# Designing a helical binder for a Christensenellaceae flavodoxin domain

This site asks a binder to cover exposed methionine, phenylalanine and other hydrophobic side chains while accommodating the charged residues around them. Burying nonpolar surface is favorable, but taking water from a charge is costly unless a partner replaces it. The target is a flavodoxin domain-containing protein from a Christensenellaceae bacterium, and the binder is a 78-residue minibinder.

Target sequence: MKKIVIYKSKYGATKRYADCIAGKLGCDAFSMDAIKPEKLNLYDIIIIGSNIRMFKIGFSDFVHANADILRDKKIVFFAVGAMPPETLEEQEKLRAEALENFLTDAPMYYLKGDWNKEKMSFFDRLIANMAEKALSKKFPEKVSEFKGSGFSESAIAPIIESVEEIEKG

Starting binder: MSLEEKAKKLGLDKDPNYRKAVRILKEQRRALRRARRLAEKYPDDEEIRRIVKDLEEEYRDDYEALARFVEELGKLFQ

Predicted complex (target, then binder):
Amino acid sequence: MKKIVIYKSKYGATKRYADCIAGKLGCDAFSMDAIKPEKLNLYDIIIIGSNIRMFKIGFSDFVHANADILRDKKIVFFAVGAMPPETLEEQEKLRAEALENFLTDAPMYYLKGDWNKEKMSFFDRLIANMAEKALSKKFPEKVSEFKGSGFSESAIAPIIESVEEIEKG
Amino acid sequence: MSLEEKAKKLGLDKDPNYRKAVRILKEQRRALRRARRLAEKYPDDEEIRRIVKDLEEEYRDDYEALARFVEELGKLFQ
């Protein structure tokens, strides 16, 4: 089966995960901005990843705009955030906002990303500054959990297993 | 309740980061209005249409990010 990884990344960690996944699967990885959606017709399995920005998964618009192409594909999703959703309720809410009904059975994985203000846009740094202040006041113990790099190459193993299960049929 | 009203109840209207974020959103709206007028003048120009689309997406994404942050901050301190 032909595989592709596509990703939407504002800040680094999503691309790193996409590159690791593509390397393990022996396939290419492309930014969503660098690929025409029609190219997806050449592939059987599409691994789709993005960052989470303020409780919205970044590939949401892409999925909704390209539902016709994606309908016939086997899809595995991943979403990357410095504070990924921890409860099933939070995960289901994000998933429901991001996906079409025909994708309710597609696996989705939540990966820990980076909180690196130096790589953020100026606008995102303003929000990050306010968030850090609020979280430091309310939950000082959580500040050490999300700051810095949360990237973990081993966290992609379930994604690789999902794709391998799809390939076995 | 509006974004401004929620922000004021949380004291964000006095936060310099919030004030700068609002200023940026206002500047983005001005740029978008100028780009849309240019697109009306040159309706067949694909580069101008792309610029308008990019500005619309940027404004929407930034506004939503700030609005979601303010909403979640309100929940945190209730």

All structures and outcomes here reflect how a structure prediction model sees the interface, and none comes from an experiment. Each candidate adds binder mutations to the best design so far, the incumbent, and is compared with it.

## Contacts along helices 2 and 3

Candidate 1 is N17Y/R68K/F69Y. Binder N17 hydrogen-bonds to target N129, R68 bonds to the target's F55 backbone and E97, and F69 covers target I127, M130 and A131. The result is a large predicted loss. The model cannot place the binder reliably, so contacts offer no explanation.

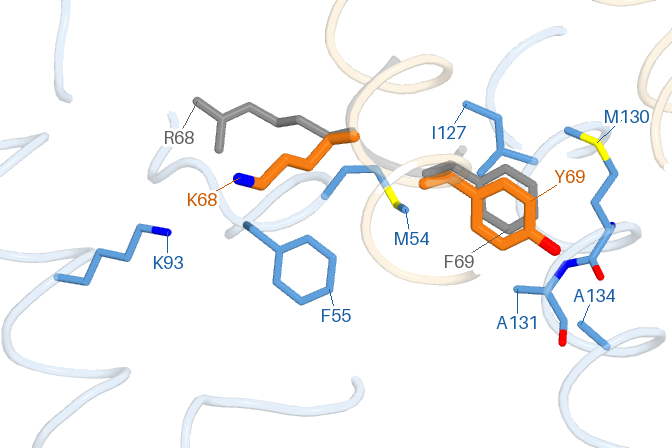
F69Y and R68K near target M54, F55, I127 and M130, with old side chains in gray, new ones in orange and target residues in blue. Only one of the repeated predictions is pictured each time, with dashes for its possible hydrogen bonds; the text counts only contacts that most of the models share.

Candidate 2, L12Y/E64L, replaces a leucine that grazes target M130 and a glutamate paired with target K56. It comes out as a predicted loss. Y12 rests on M130, but L64 finds no partner, and the missing salt bridge may outweigh the added packing.

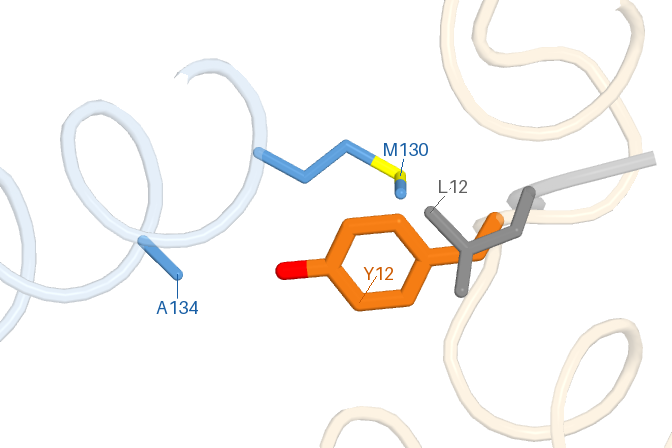
L12Y beside target M130 and A134.

Candidate 3 is K20G/D54S/E72L. Binder K20 lies against target L126, D54 has no consistent contact, and E72 lies against target F55. A predicted gain makes this the incumbent. G20 and L72 only brush target L126 and M54, respectively, and S54 stays clear, while binder A65 now reaches target R53 and F69 reaches M54. Removing charges beside hydrophobic surface may help, though no mutation can be credited alone.

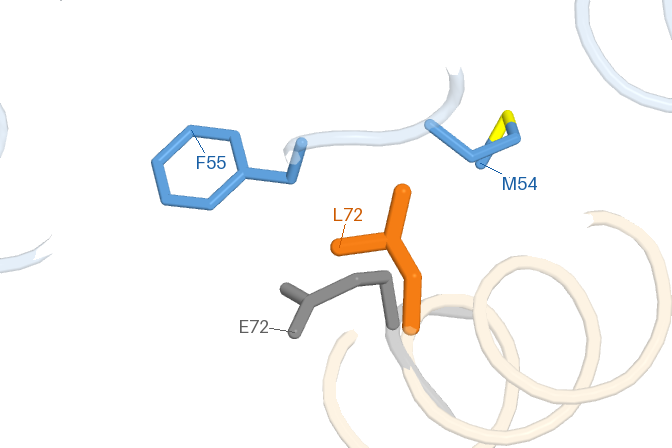
E72L beside target M54 and F55.

## The face around target M130

In candidate 4, D15E/Y18V, both original residues touch target M130. The pair gives a predicted loss. Both replacements keep that contact and E15 pairs with target K133, but binder N17 and L76 lose packing against target N129 and F139. The smaller valine may support this face less well.

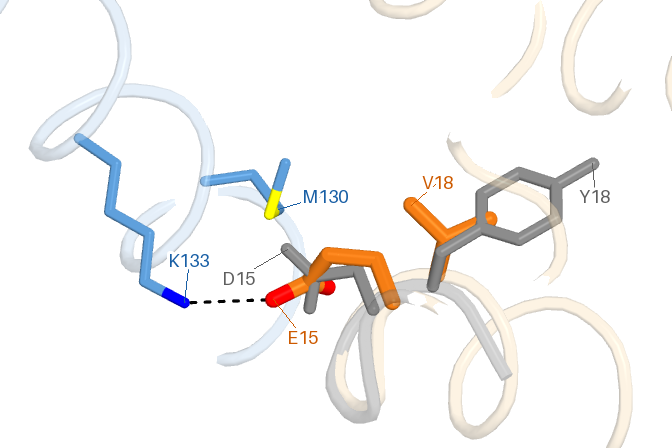
D15E and Y18V with target M130 and K133.

Candidate 5, G20Y/F69V, alters the glycine skimming target L126 and the ring spanning target M54, I127, M130 and A131. The model predicts a loss. Y20 meets target F122 and L126, but V69 no longer reaches A131, and binder N17 and L76 lose hydrogen bonds. Valine may be too short for this hollow.

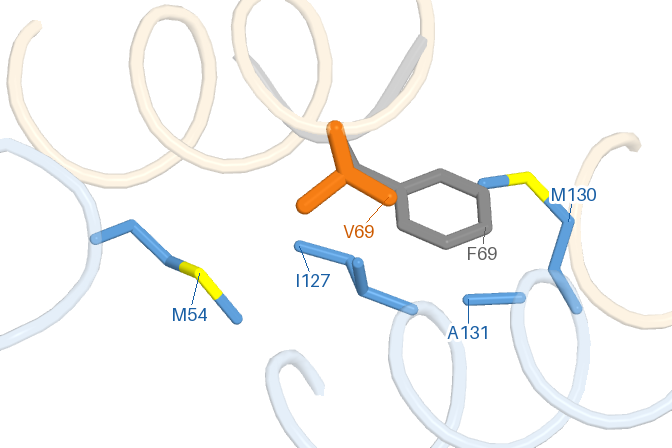
F69V among target M54, I127, M130 and A131, with the old binder superimposed on the new pose.

Candidate 6, N17L/R68K, changes the binder's hydrogen-bond partners for target N129 and the F55 backbone, along with the salt bridge to target E97. A predicted loss follows. Both new residues retain some packing, but all those polar links disappear. Leucine has no polar side-chain group, and lysine probably cannot span two partners as arginine does.

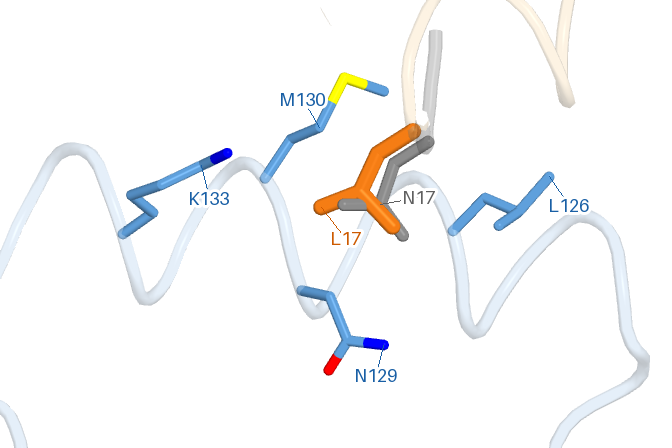
N17L near target L126, N129, M130 and K133.

## The target's R53 loop and its surroundings

Candidate 7 is G20F/A65W, enlarging the glycine near target L126 and the alanine against target R53 and M54. This is a predicted loss. F20 lies on L126 and W65 keeps alanine's partners, but binder D61 and D62 lose their bonds to R53, and binder R60 parts from target D61. The bulky indole plausibly disrupts this polar cluster.

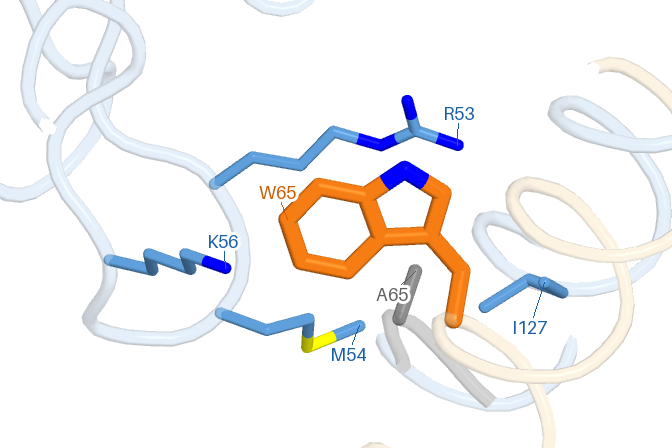
A65W beside target R53, M54, K56 and I127.

Candidate 8, N17L/D62N, changes the asparagine bonded to target N129 and the aspartate that pairs with target R53 and touches F123. The outcome is a predicted loss. N62 still hydrogen-bonds to R53 but lacks the charge, L17 cannot bond to N129, and binder D15 and Y18 leave target M130. Either weakened polar link could be responsible.

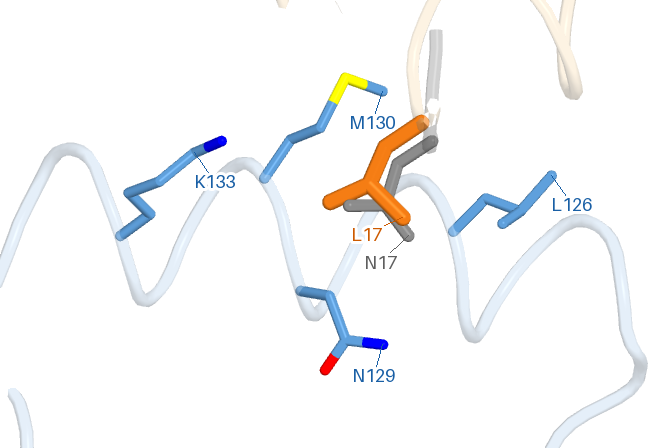
N17L with target L126, N129, M130 and K133.

Candidate 9 is R60I/A65K/F77S. Binder R60 pairs with target D61, A65 touches target R53 and M54, and F77 touches target A134 and K138. The predicted loss is large. K65 pairs with target D124, but I60 and S77 make no lasting contact, and the binder's bonds to target R53 and K56 vanish. An added positive charge near that basic loop may unsettle it.

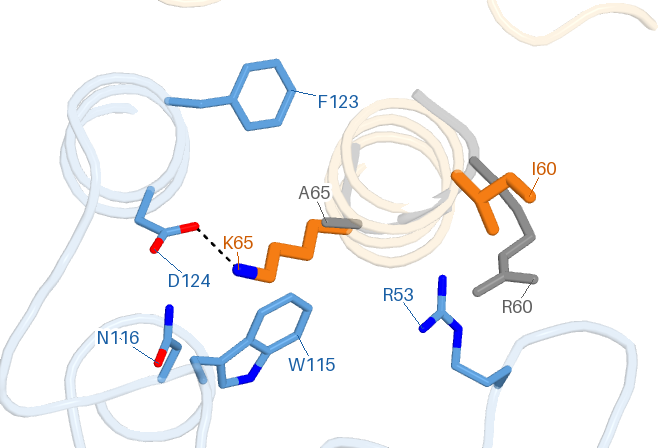
A65K and R60I near target R53, F123 and D124, with the old binder overlaid on the new pose.

## The hollow between target M54 and A131

Candidate 10, N17D/F69V, replaces the amide bonded to target N129 and the ring that extends to target A131. Together they yield a predicted loss. D17 trades the hydrogen bond for a salt bridge with target K133, and V69 again falls short of A131. That recurring gap suggests a need for reach, though valine is never tested alone.

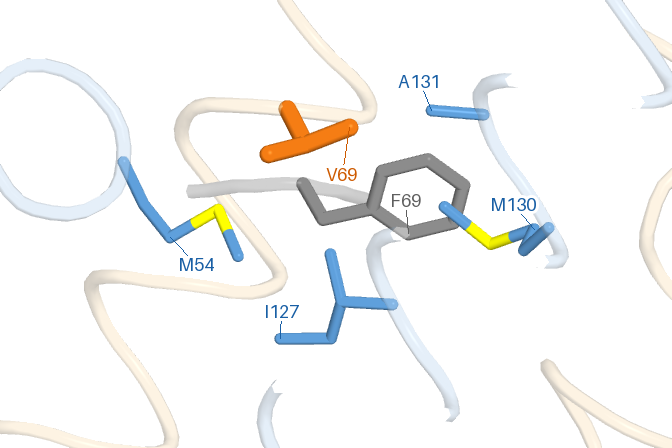
F69V facing target M54, I127, M130 and A131.

Candidate 11, F69L/F77N, removes the ring in that hollow and the ring against target A134 and K138. It earns a predicted gain and becomes the incumbent. L69 keeps all of phenylalanine's partners, including A131. N77 disengages, while binder L76 picks up A134. Leucine probably fills the hollow adequately, and the ring at 77 appears dispensable.

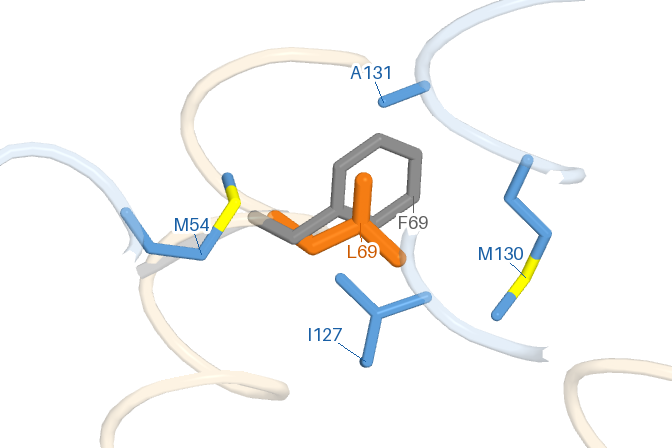
F69L among target M54, I127, M130 and A131.

Candidate 12 is L66I/R68Y. Binder L66 touches target I127, while R68 bonds to the target's M54 and F55 backbone and to E97. A large predicted loss results. I66 shifts to target F123, and Y68 lies against M54 and F55 with none of arginine's polar bonds. Their absence is a likely cause, although the β-branched isoleucine may also suit the helix poorly.

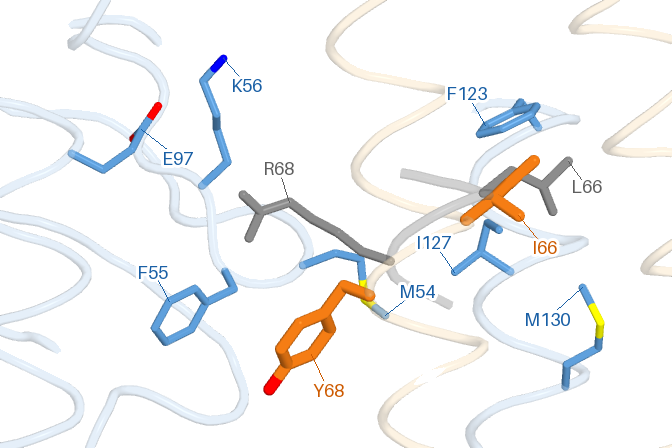
R68Y and L66I near target M54, F55, E97, F123 and I127.

## The polar edge of helix 3

Candidate 13 is D61E/A65V/N77R. Binder D61 makes a backbone hydrogen bond with target R53, A65 touches R53, and N77 is free. The prediction is essentially unchanged, so the incumbent stays. V65 adds target M54, F123 and I127, and R77 stays free. E61 exchanges the R53 bond for a salt bridge with target K8 but sits near target D61, so benefits and costs may cancel.

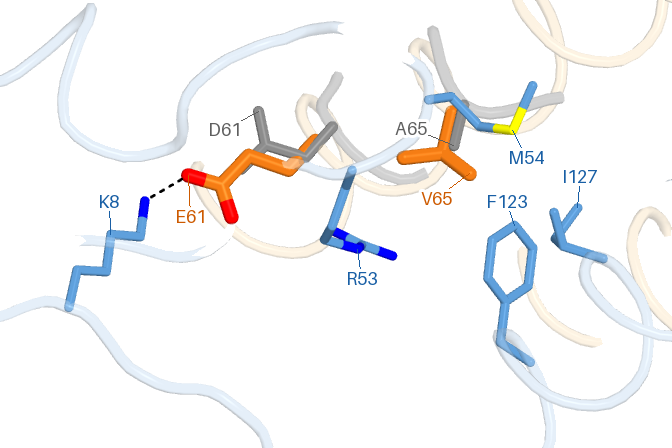
A65V and D61E with target K8, R53, M54, F123 and I127.

Candidate 14, D61E/A65V, changes the same neighbors of target R53 while leaving binder N77 alone. Again there is no clear predicted gain or loss, and the incumbent holds. The new contacts match those of candidate 13, indicating that N77R contributes little.

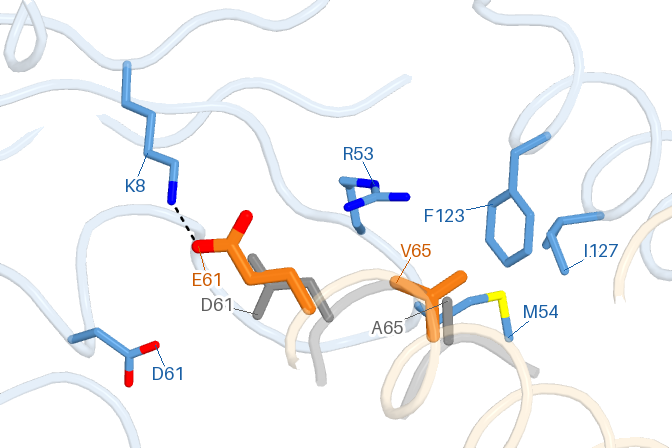
A65V and D61E near target K8, R53, M54, D61, F123 and I127.

Candidate 15, D62W/K75Q, replaces the aspartate paired with target R53 and a lysine that just reaches target K138. The model returns a large predicted loss. W62 keeps the contact with target F123 but forfeits the salt bridge, and Q75 touches nothing consistently. Alongside D62N, this suggests that the charge at 62 matters despite nearby target D124.

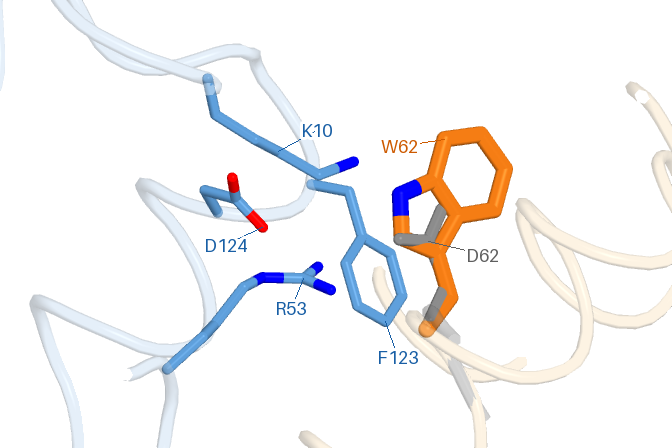
D62W beside target K10, R53, F123 and D124.

## The hydrophobic surface from target F55 to M130

Candidate 16 is E64D/L72F. Binder E64 pairs with target K56 but lies near target E97, and L72 now touches target F55. The pair brings a predicted gain and takes over as the incumbent. D64 keeps the salt bridge without the close approach to E97, and F72 spans F55 and target L135. Reduced repulsion and broader packing could both contribute.

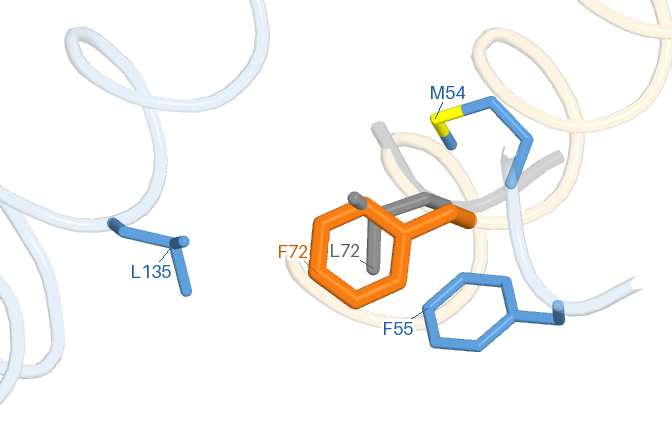
L72F with target M54, F55 and L135.

Candidate 17, N17G/L69G, strips the side chains that bond to target N129 and fill the hollow beside target I127. It shows a large predicted loss. G17 only skims target L126, and G69 hardly reaches target M54 and M130. The lost hydrogen bond, the vacated hollow and glycine's tendency to loosen helices are all plausible causes.

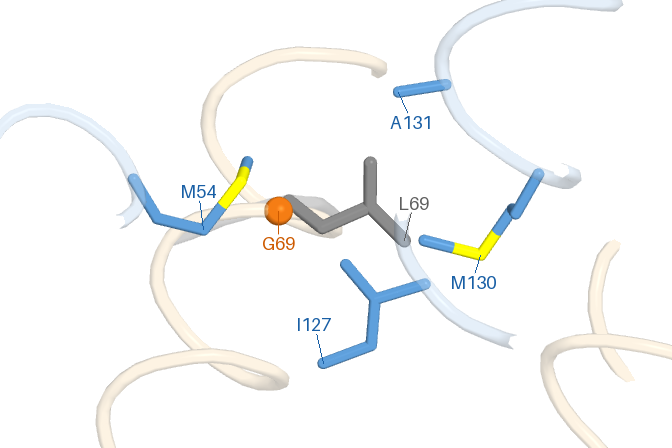
L69G facing target M54, I127, M130 and A131.

## What the target wants

Candidate 16 is the best design overall, with a confidently modelled interface and a large predicted gain over the start. It carries K20G/D54S/E64D/F69L/E72F/F77N.

Final binder: MSLEEKAKKLGLDKDPNYRGAVRILKEQRRALRRARRLAEKYPDDEEIRRIVKSLEEEYRDDYDALARLVEFLGKLNQ

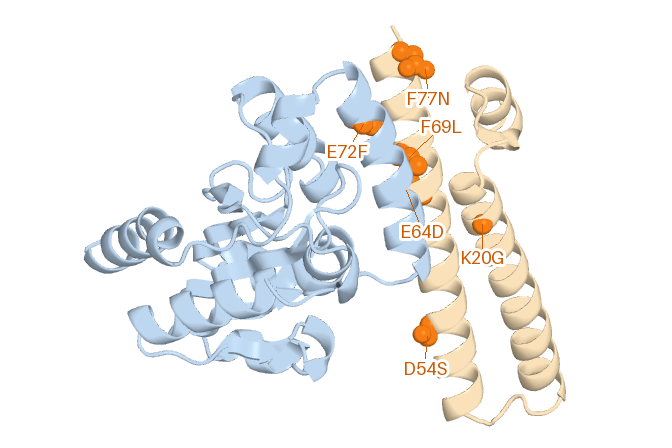
The final complex, with the target in pale blue, the binder in pale orange and side chains that differ from the start as orange spheres.

The predictions favor a hydrophobic center with specific polar partners around it, although most mutations are assessed only in combination. Binder L69 reaches target A131, F72 bridges target F55 and L135, and L76 covers target A134 through F139. Binder A21, I24 and L25 meet target F123, while Y18 and L66 cover target M130 and I127, respectively.

Around that center, the favored designs keep binder N17 for target N129, R60 for target D61, D62 for target R53, an acid at 64 for target K56, and R68 for the target's F55 backbone and E97. Binder position 65 appears to suit a small nonpolar residue, and position 77 needs no contact.

The predictions disfavor valine, glycine or tyrosine at binder position 69, tryptophan or lysine at 65, and trading the polar links for extra hydrophobic bulk. A new salt bridge or ring contact does not by itself signal a predicted gain.